The target is the hydrogen peroxide-inducible genes activator from Lachnospiraceae: MNWNQLQYVLTIVQEKNITKAAQKLYLSQPSLSMSLKNLEEELGVEIFERKKGVLELTYAGELFCHWAEDSLRSKQILSDQLSDISSNARHKIRLGISPHRSLILLPDVLTDFYKTADNCDLQIVEEPTYLLREMLEDDQLDLIIDVPHPDTINYQSELVAREQILLAAPKAMDKQLQKNLTLDGSLRLTADLKAPFILLTEKQIIGQISQRIFETSNFRPLTSITCSNIDTALTLVARGLGICFAPEVFVWQERFADHISYYPINNYRDTRQICLVYRKNHYLNQHLLLLLDIFRRKIPSLYQH

The starting design is a 72-residue minibinder: MIPTFPDQEKVFDRVAEEHGIDPDSLDITLLTVDEGDRTKLALTIWYKGKRYDIHAYTLEEFEEKVNEVLSQ

Modelled complex:
């Protein structure tokens, strides 16, 4: 049994098709099939079976895959530890983050990081939460900046900020909105609010929040524009086309300061954590420790006002 | 007495803390909704992989329902 056979089995599970797995591995299908057969003969069990023409794991296959994932992770940990001992090693950090947070949080952090760090390549992966979690669980990422991981046994979710959702409105609408404004400066989302809305799709967390609010309060905007990008939505708000829901971090961006007013939502709270999320047993090399330290210092200051 | 949003927030935070949970670690949407003849205390919460939608009309009812969810 060799390390390649572990990866072959896991690739077959991922692709659910031996021919596709062979293509991904740059092998002929007969070569991959023979390697699998030789492994099963050595182990004395079948790893895969066909049910109704579909390739599925056996119980023995599930045990093997769990062990194979752990073994490959342990091998990677050793490789990372040995790289830290080498003075000439080139280090790589694989960072997952949402697109809008990447734009807002990373420039200042990475500027400081590279003042000190050398011999370090950084890969930034921008995906929705569910994909970032999958990649972290598959050891394709070292760190994500996201909401807490639900598995508190295997993953560290270190809180670095909390973020509210606000209403972003054109400054030209400020007088119109006075009748919906409370004494504390929040806006009531009641039926007498007659402004058009610019909404994000429900694939976006902000789109999901807006639909949750509409369902709960029976508030329906008279008209709406739907888009998939918060920067697009805010640009349309700046042009006077409507109101949108926005993360509070945009309050401190000068980009829209002359054109957009931000309002708390009346009688509303949506508690969002921004966490540094990584595997608890992940070896934290010197560059990753530096990056984490800079995040711990810089991210809170962006949300403290 | 008509429950207020700050009262709802205090109840939610206290109940979470009684369960040993940082209330800000929970994925929630908390709202107070004026229905004309009464005030709805609404909470959407994701807890242990499930979504719960809580509607109550008194702080006592709200507290009971939050306790039920966090006892899962």
């Amino acid at each position: 049994m060799n390390w390649n056979q572990l990866q072959y089995v896991l690739t077959i599970v991922q692709e659910k098709n031996i021919t596709k797995a062979a293509q991904k591995l740059y092998l002929s299908q007969p070569s991959l099939s023979m390697s699998l057969k030789n492994l099963e003969e050595e182990l004395g069990v079948e790893i895969f079976e066909r049910k109704k023409g579909v390739l599925e794991l056996t119980y023995a296959g599930e045990l093997f895959c769990h062990w194979a994932e752990d073994s490959l992770r342990s091998k990677q940990i050793l490789s990372d530890q040995l790289s830290d001992i080498s003075s000439n090693a080139r280090h790589k950090i694989r960072l997952g983050i949402s697109p809008h947070r990447s734009l807002i949080l990373l420039p200042d952090v990475l500027t400081d990081f590279y003042k000190t760090a050398d011999n370090c390549d950084l890969q930034i992966v921008e995906e929705p939460t569910y994909l970032l979690r999958e990649m972290l669980e598959d050891d394709q990422l070292d760190l994500i900046i996201d909401v807490p991981h639900p598995d508190t046994i295997n993953y560290q979710s270190e809180l670095v900020a909390r973020e509210q959702i606000l209403l972003a409105a054109p400054k030209a609408m400020d007088k119109q909105l006075q009748k919906n404004l409370t004494l504390d400066g929040s806006l009531r989302l009641t039926a007498d609010l007659k402004a058009p809305f610019i909404l994000l799709t429900e694939k976006q967390i902000i789109g999901q929040i807006s639909q949750r609010i509409f369902e709960t309060s029976n508030f329906r905007p008279l008209t709406s524009i739907t888009c998939s990008n918060i920067d697009t939505a805010l640009t349309l708000v700046a042009r006077g086309l409507g109101i949108c829901f926005a993360p509070e971090v945009f309050v401190w961006q000068e980009r829209f300061a002359d054109h957009i007013s931000y309002y708390p939502i009346n009688n509303y709270r949506d508690t969002r954590q921004i966490c540094l999320v990584y595997r608890k047993n992940h070896y934290l090399n010197q560059h990753l420790l530096l990056l984490l330290d800079i995040f711990r210092r810089k991210i809170p200051s962006l949300y403290q006002h | 007495m008509i429950p207020t949003f700050p009262d709802q927030e205090k109840v939610f935070d206290r109940v979470a803390e009684e369960h040993g949970i940082d209330p800000d670690s929970l994925d929630i949407t908390l709202l107070t909704v004026d229905e004309g003849d009464r005030t709805k205390l609404a909470l959407t919460i994701w807890y242990k992989g499930k979504r719960y939608d809580i509607h109550a009309y008194t702080l006592e009812e709200f507290e009971e329902k939050v306790n039920e969810v966090l006892s899962q």

Every structure and binding effect described here is inferred by computation, and none is measured. Residues numbered up to 72 belong to the binder, and higher numbers to the target.

The site combines an extended stretch of the target, N266 to Q273, with nearby R162 and a helical patch from R212 to S217. The binder's first strand pairs with the extended stretch through backbone hydrogen bonds, while its first helix lies against N267, Y268 and R269. Each variant is built on, and compared with, the best design so far, called the template.

## Variant 1: F5Y, E9D, T29I

In the first helix, F5 rests on N267, Y268 and R269, and E9 forms a salt bridge with R269. On the first strand, T29 hydrogen-bonds to R212 and D270 and touches Y268. Together the mutations are predicted to be very harmful. Y5 and D9 keep the old contacts, but I29 retains only Y268. Its lost hydrogen bonds may contribute, though no mutation is isolated.

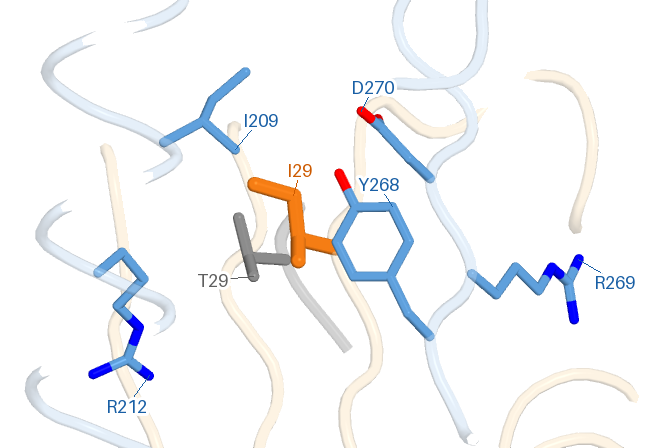
T29I near target R212, Y268 and D270, with the old side chain gray, the new one orange and target residues blue. Dashes in these pictures mark polar contacts in a single prediction; some don't hold up in repeat predictions, and the text doesn't count them.

## Variant 2: F5L, E9I, D13A

All three helix residues meet R269, F5 by packing and E9 and D13 through salt bridges. The prediction is strongly harmful, and the binder can no longer be placed reliably. Removing two acids beside an arginine is a plausible cause, as is losing the ring.

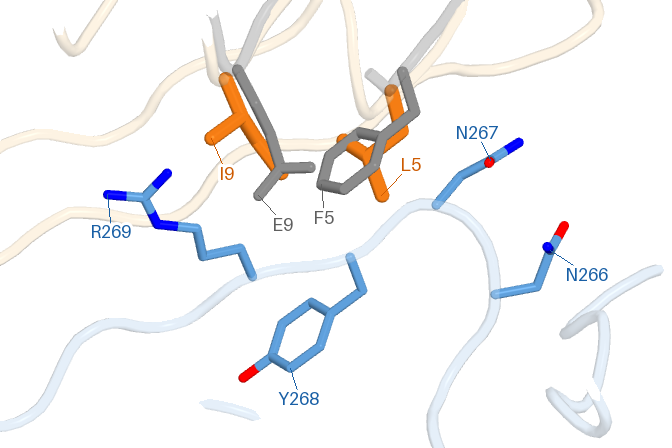
F5L and E9I near target N267, Y268 and R269, with the variant laid onto the template's pose.

## Variant 3: F5Y, D27P, T44V

Besides F5, this variant changes loop residue D27, close to the like-charged D270, and T44, which touches R212 from the second strand. It is predicted to be very harmful. No dependable binding geometry emerges, so contacts cannot explain why, although proline might distort the approach to the first strand.

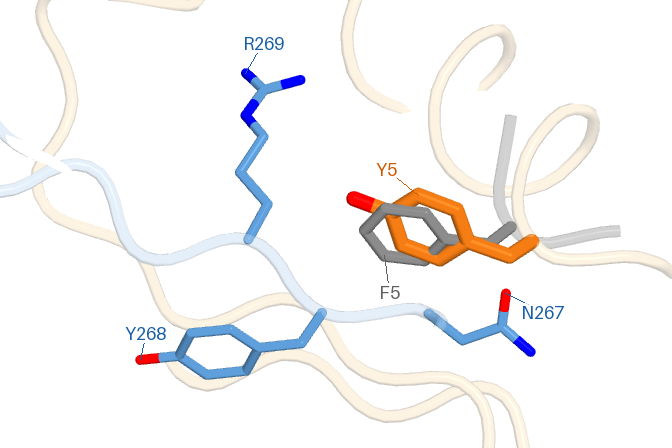
F5Y beside target N267, Y268 and R269.

## Variant 4: V33M

V33, on the first strand, lies against S217. Methionine here is predicted to be harmful, so the starting design remains the template. M33 still touches S217, leaving no clear explanation in the contacts. Valine's branched side chain may simply suit the strand better.

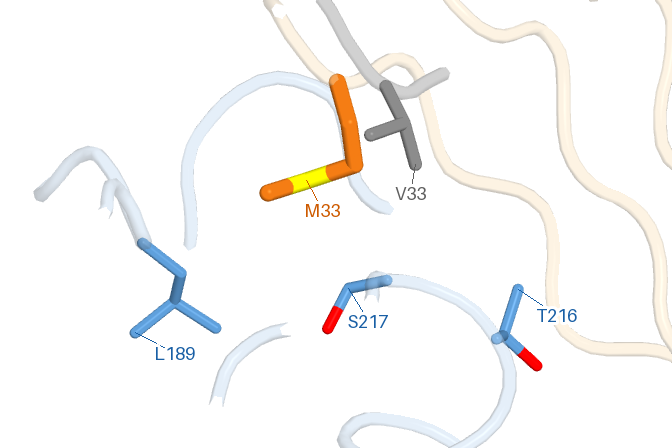
V33M beside target T216 and S217.

## Variant 5: L31M

L31 points from the first strand toward T216 and Y268. The mutation is predicted to be helpful and joins the template. M31 keeps both neighbors and also reaches I213 and S217, although binder K40 loses a hydrogen bond to the T216 backbone. The longer, flexible side chain probably fills the space between the target's helix and strand more completely.

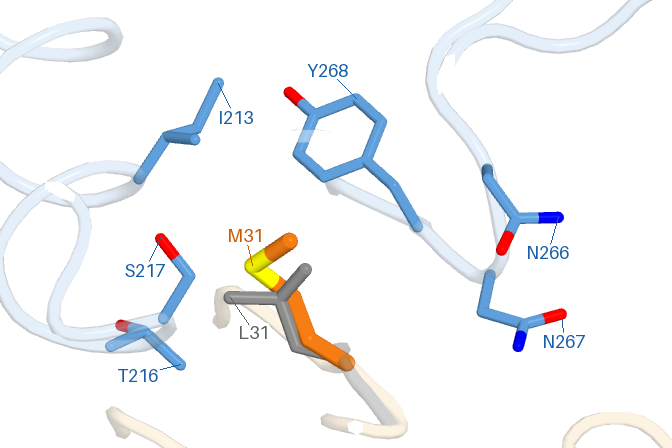
L31M among target I213, T216, S217 and Y268.

## Variant 6: D24L, M31Q, R51F

Loop residue D24 touches R162, pairs with R269 and makes a backbone hydrogen bond with Q273. M31 occupies the space just described, and R51, on the third strand, forms a salt bridge with E215. Replacing all three is predicted to do considerable harm. L24 keeps only R162, Q31 hydrogen-bonds to S217 but loses I213, and F51 has no lasting target contact. Lost charge pairs and poorer packing could both matter.

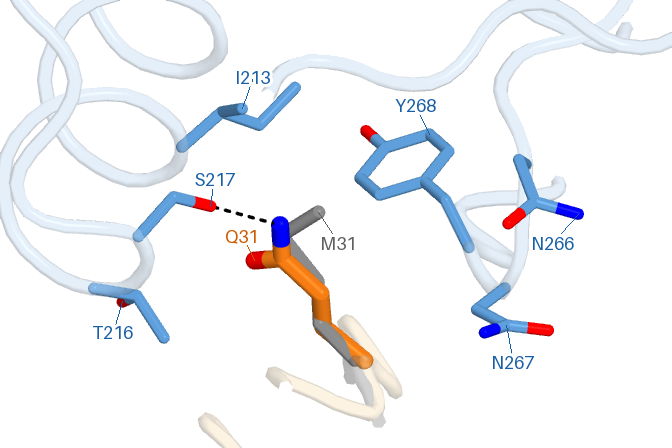
M31Q among target I213, T216, S217 and Y268.

## Variant 7: D24Q, L26F, K40S

D24 changes again, now with two peripheral residues: L26 grazes T271 from the same loop, and K40 brushes T216 and N218 from the second strand. The computed effect is very harmful. Q24 and F26 only skim the target, and S40 makes no stable contact. The lost salt bridge between D24 and R269 is a reasonable, unproven suspect.

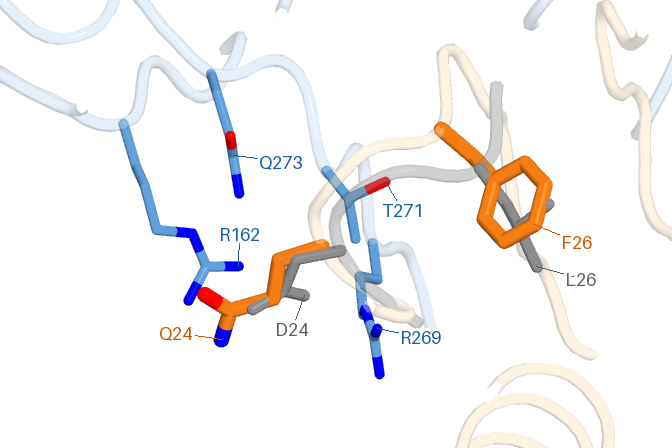
D24Q and L26F near target R162, R269, T271 and Q273.

## Variant 8: A42R

A42, on the second strand, only just reaches T216. Arginine is predicted to be strongly harmful. R42 presses against T216 and hydrogen-bonds to its backbone, but M31 loses I213, and T32 trades packing on N267 for a hydrogen bond. The bulky side chain may gain its own contacts by disturbing its neighbors' fit.

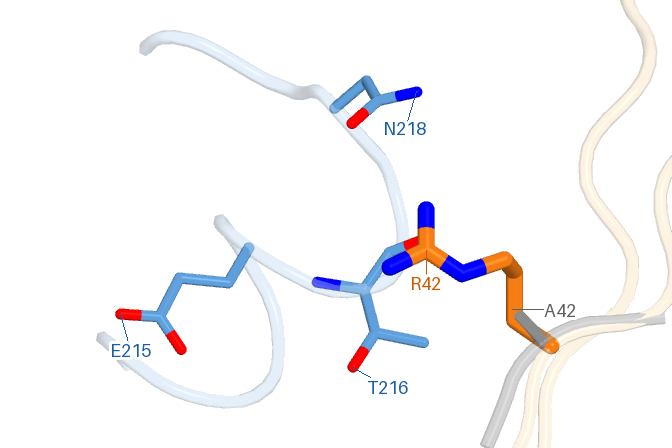
A42R near target E215, T216 and N218.

## Variant 9: D13N

D13 forms a salt bridge from the first helix to R269. Its neutral counterpart is predicted to be harmful. N13 still hydrogen-bonds to R269 and is nearly the same size, which suggests that the negative charge itself matters.

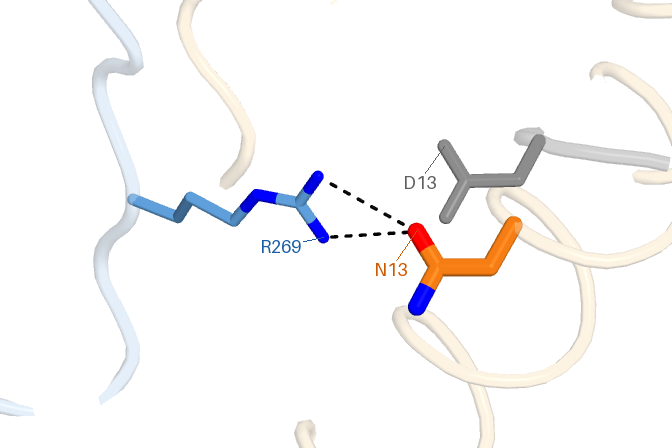
D13N beside target R269.

## Variant 10: F5S, D13N, K40A

D13N returns alongside mutations that shorten F5, which covers N267 to R269, and the lightly engaged K40. This set is predicted to be very harmful, and it yields no trustworthy placement of the binder. Losing the ring probably adds to the cost of neutralizing D13, though K40A may contribute.

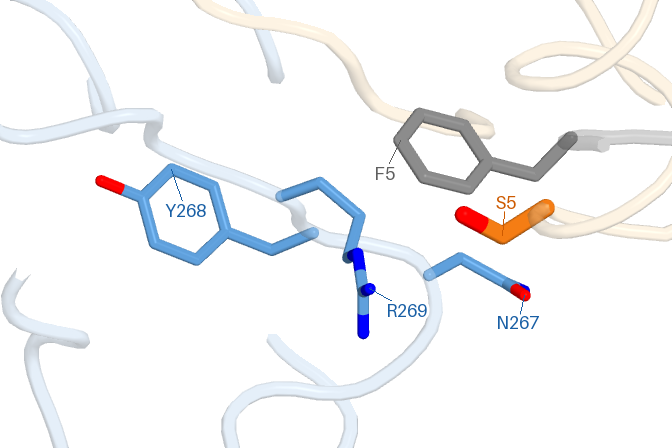
F5S beside target N267, Y268 and R269.

## Variant 11: F5H

Here only the phenyl ring lying on N267, Y268 and R269 changes. The mutation is predicted to be harmless but brings no gain, so the template keeps F5. H5 no longer packs against R269, yet it stays on N267 and Y268 and hydrogen-bonds to their backbone. Those bonds may offset the reduced packing.

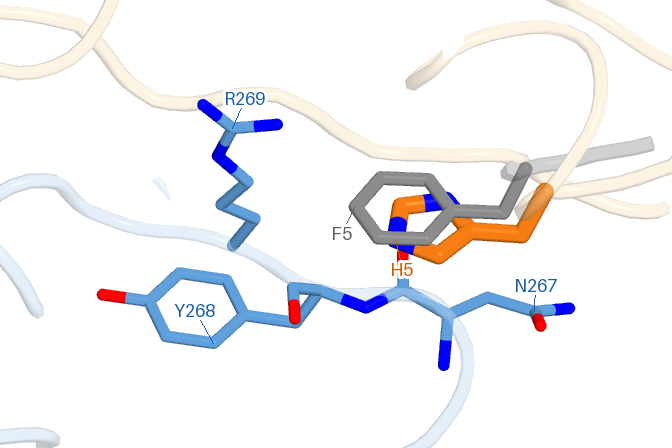
F5H beside target N267, Y268 and R269.

## Variant 12: E9Y

E9 lies along R269 and pairs with its charge. The prediction for tyrosine is strongly harmful. Y9 hardly reaches the arginine. Aromatic rings can stack on arginine, but this one apparently offers little to replace the salt bridge.

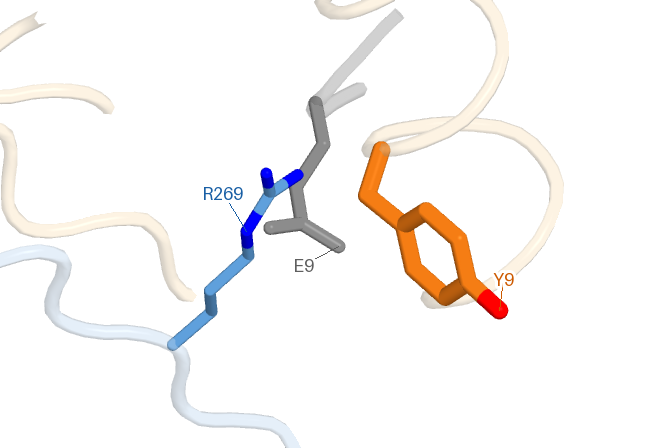
E9Y beside target R269.

## Variant 13: R51Y

R51 pairs with E215 on the target's helix. Exchanging it for tyrosine is predicted to be harmful. Y51 makes only glancing contact with Q208 and R212, so the missing salt bridge is the likely cost.

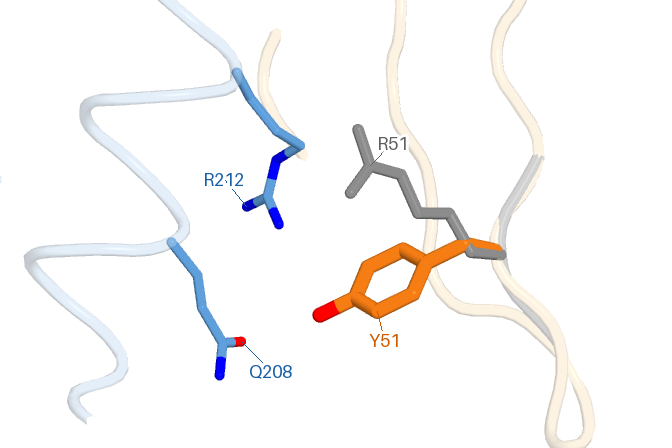
R51Y near target Q208 and R212, with the old binder laid onto the new pose.

## Variant 14: D7E, L26V, V66L

D7 in the first helix and V66 in the second have no persistent target contact, while L26 grazes T271. The combination is predicted to be helpful, and all three mutations enter the template. E7 and L66 remain outside the interface, V26 makes a backbone hydrogen bond with T271, and binder D27 no longer sits close to D270. A better-seated loop with less charge repulsion could explain the gain, but no single mutation can be credited.

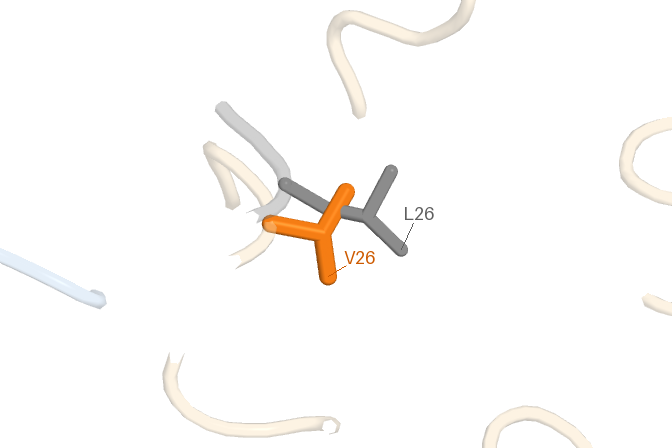
L26V, with no target residue near enough to be drawn.

## Variant 15: F5L, D24E, M31R

In this template F5 covers N267 to R269, D24 pairs with R269 and makes backbone hydrogen bonds with R162 and Q273, and M31 nestles among I213, T216, S217 and Y268. The variant is predicted to be very harmful. Its bound position is too uncertain to read contacts from, but a charged arginine would plausibly fit poorly between I213 and Y268.

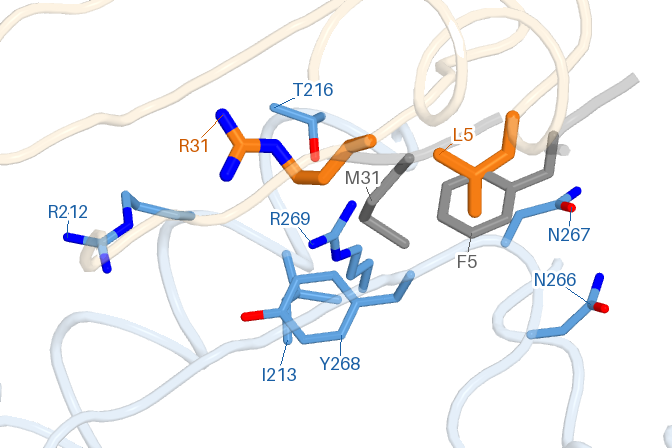
M31R and F5L near target I213, T216, N267, Y268 and R269.

## Variant 16: F5H, I28S, T32N

F5H now accompanies two mutations in the first strand. I28 lies against D270 and T271, and T32 touches N267 and pairs with its backbone. The computed outcome is strongly harmful, and the template stands. H5 and N32 still contact N267, while S28 makes backbone hydrogen bonds with T271 but loses isoleucine's packing. Since F5H alone appears harmless on the earlier template, suspicion falls on the strand mutations, particularly I28S.

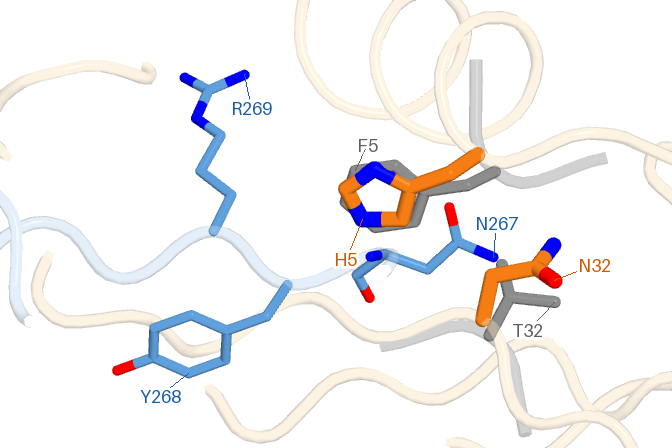
F5H and T32N near target N267, Y268 and R269.

## The resulting design

The best design is variant 14, which carries D7E, L26V, L31M and V66L: MIPTFPEQEKVFDRVAEEHGIDPDSVDITLMTVDEGDRTKLALTIWYKGKRYDIHAYTLEEFEEKLNEVLSQ

It is predicted to be a large improvement on the start, and its interface is modelled with confidence.

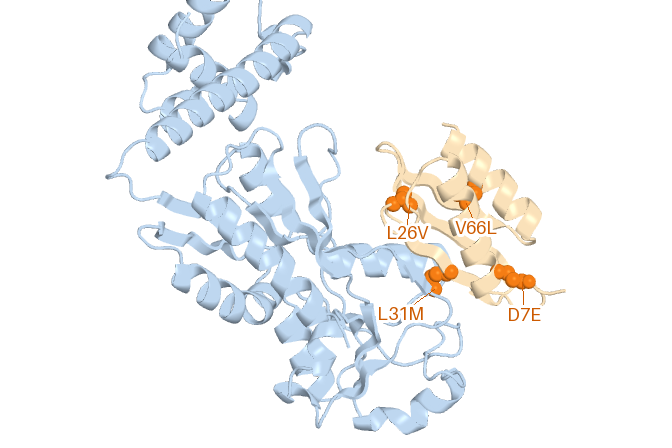
The whole final complex, with the target pale blue, the binder pale orange and side chains that differ from the start as orange spheres.

## What this target wants

The predictions favor a binder strand that pairs with the target's backbone, L30 with R269 and T32 with N267. Along it, they favor methionine at position 31, reaching I213, T216, S217 and Y268, and valine over methionine at 33. Nonpolar packing at 28 and a loop that meets T271 while keeping D27 away from D270 also look useful, though that evidence comes from combined mutations.

Around the strand, the favored design matches the target's charges: E9, D13 and D24 surround R269, and R51 faces E215. Position 5 accepts a flat ring against N267 and Y268, either phenylalanine or histidine.

The predictions argue against removing those salt bridges, against a bulky arginine at 42 and, less directly, against polar or charged side chains at 31. They favor a new contact only when the existing packing and charge pairs are largely preserved.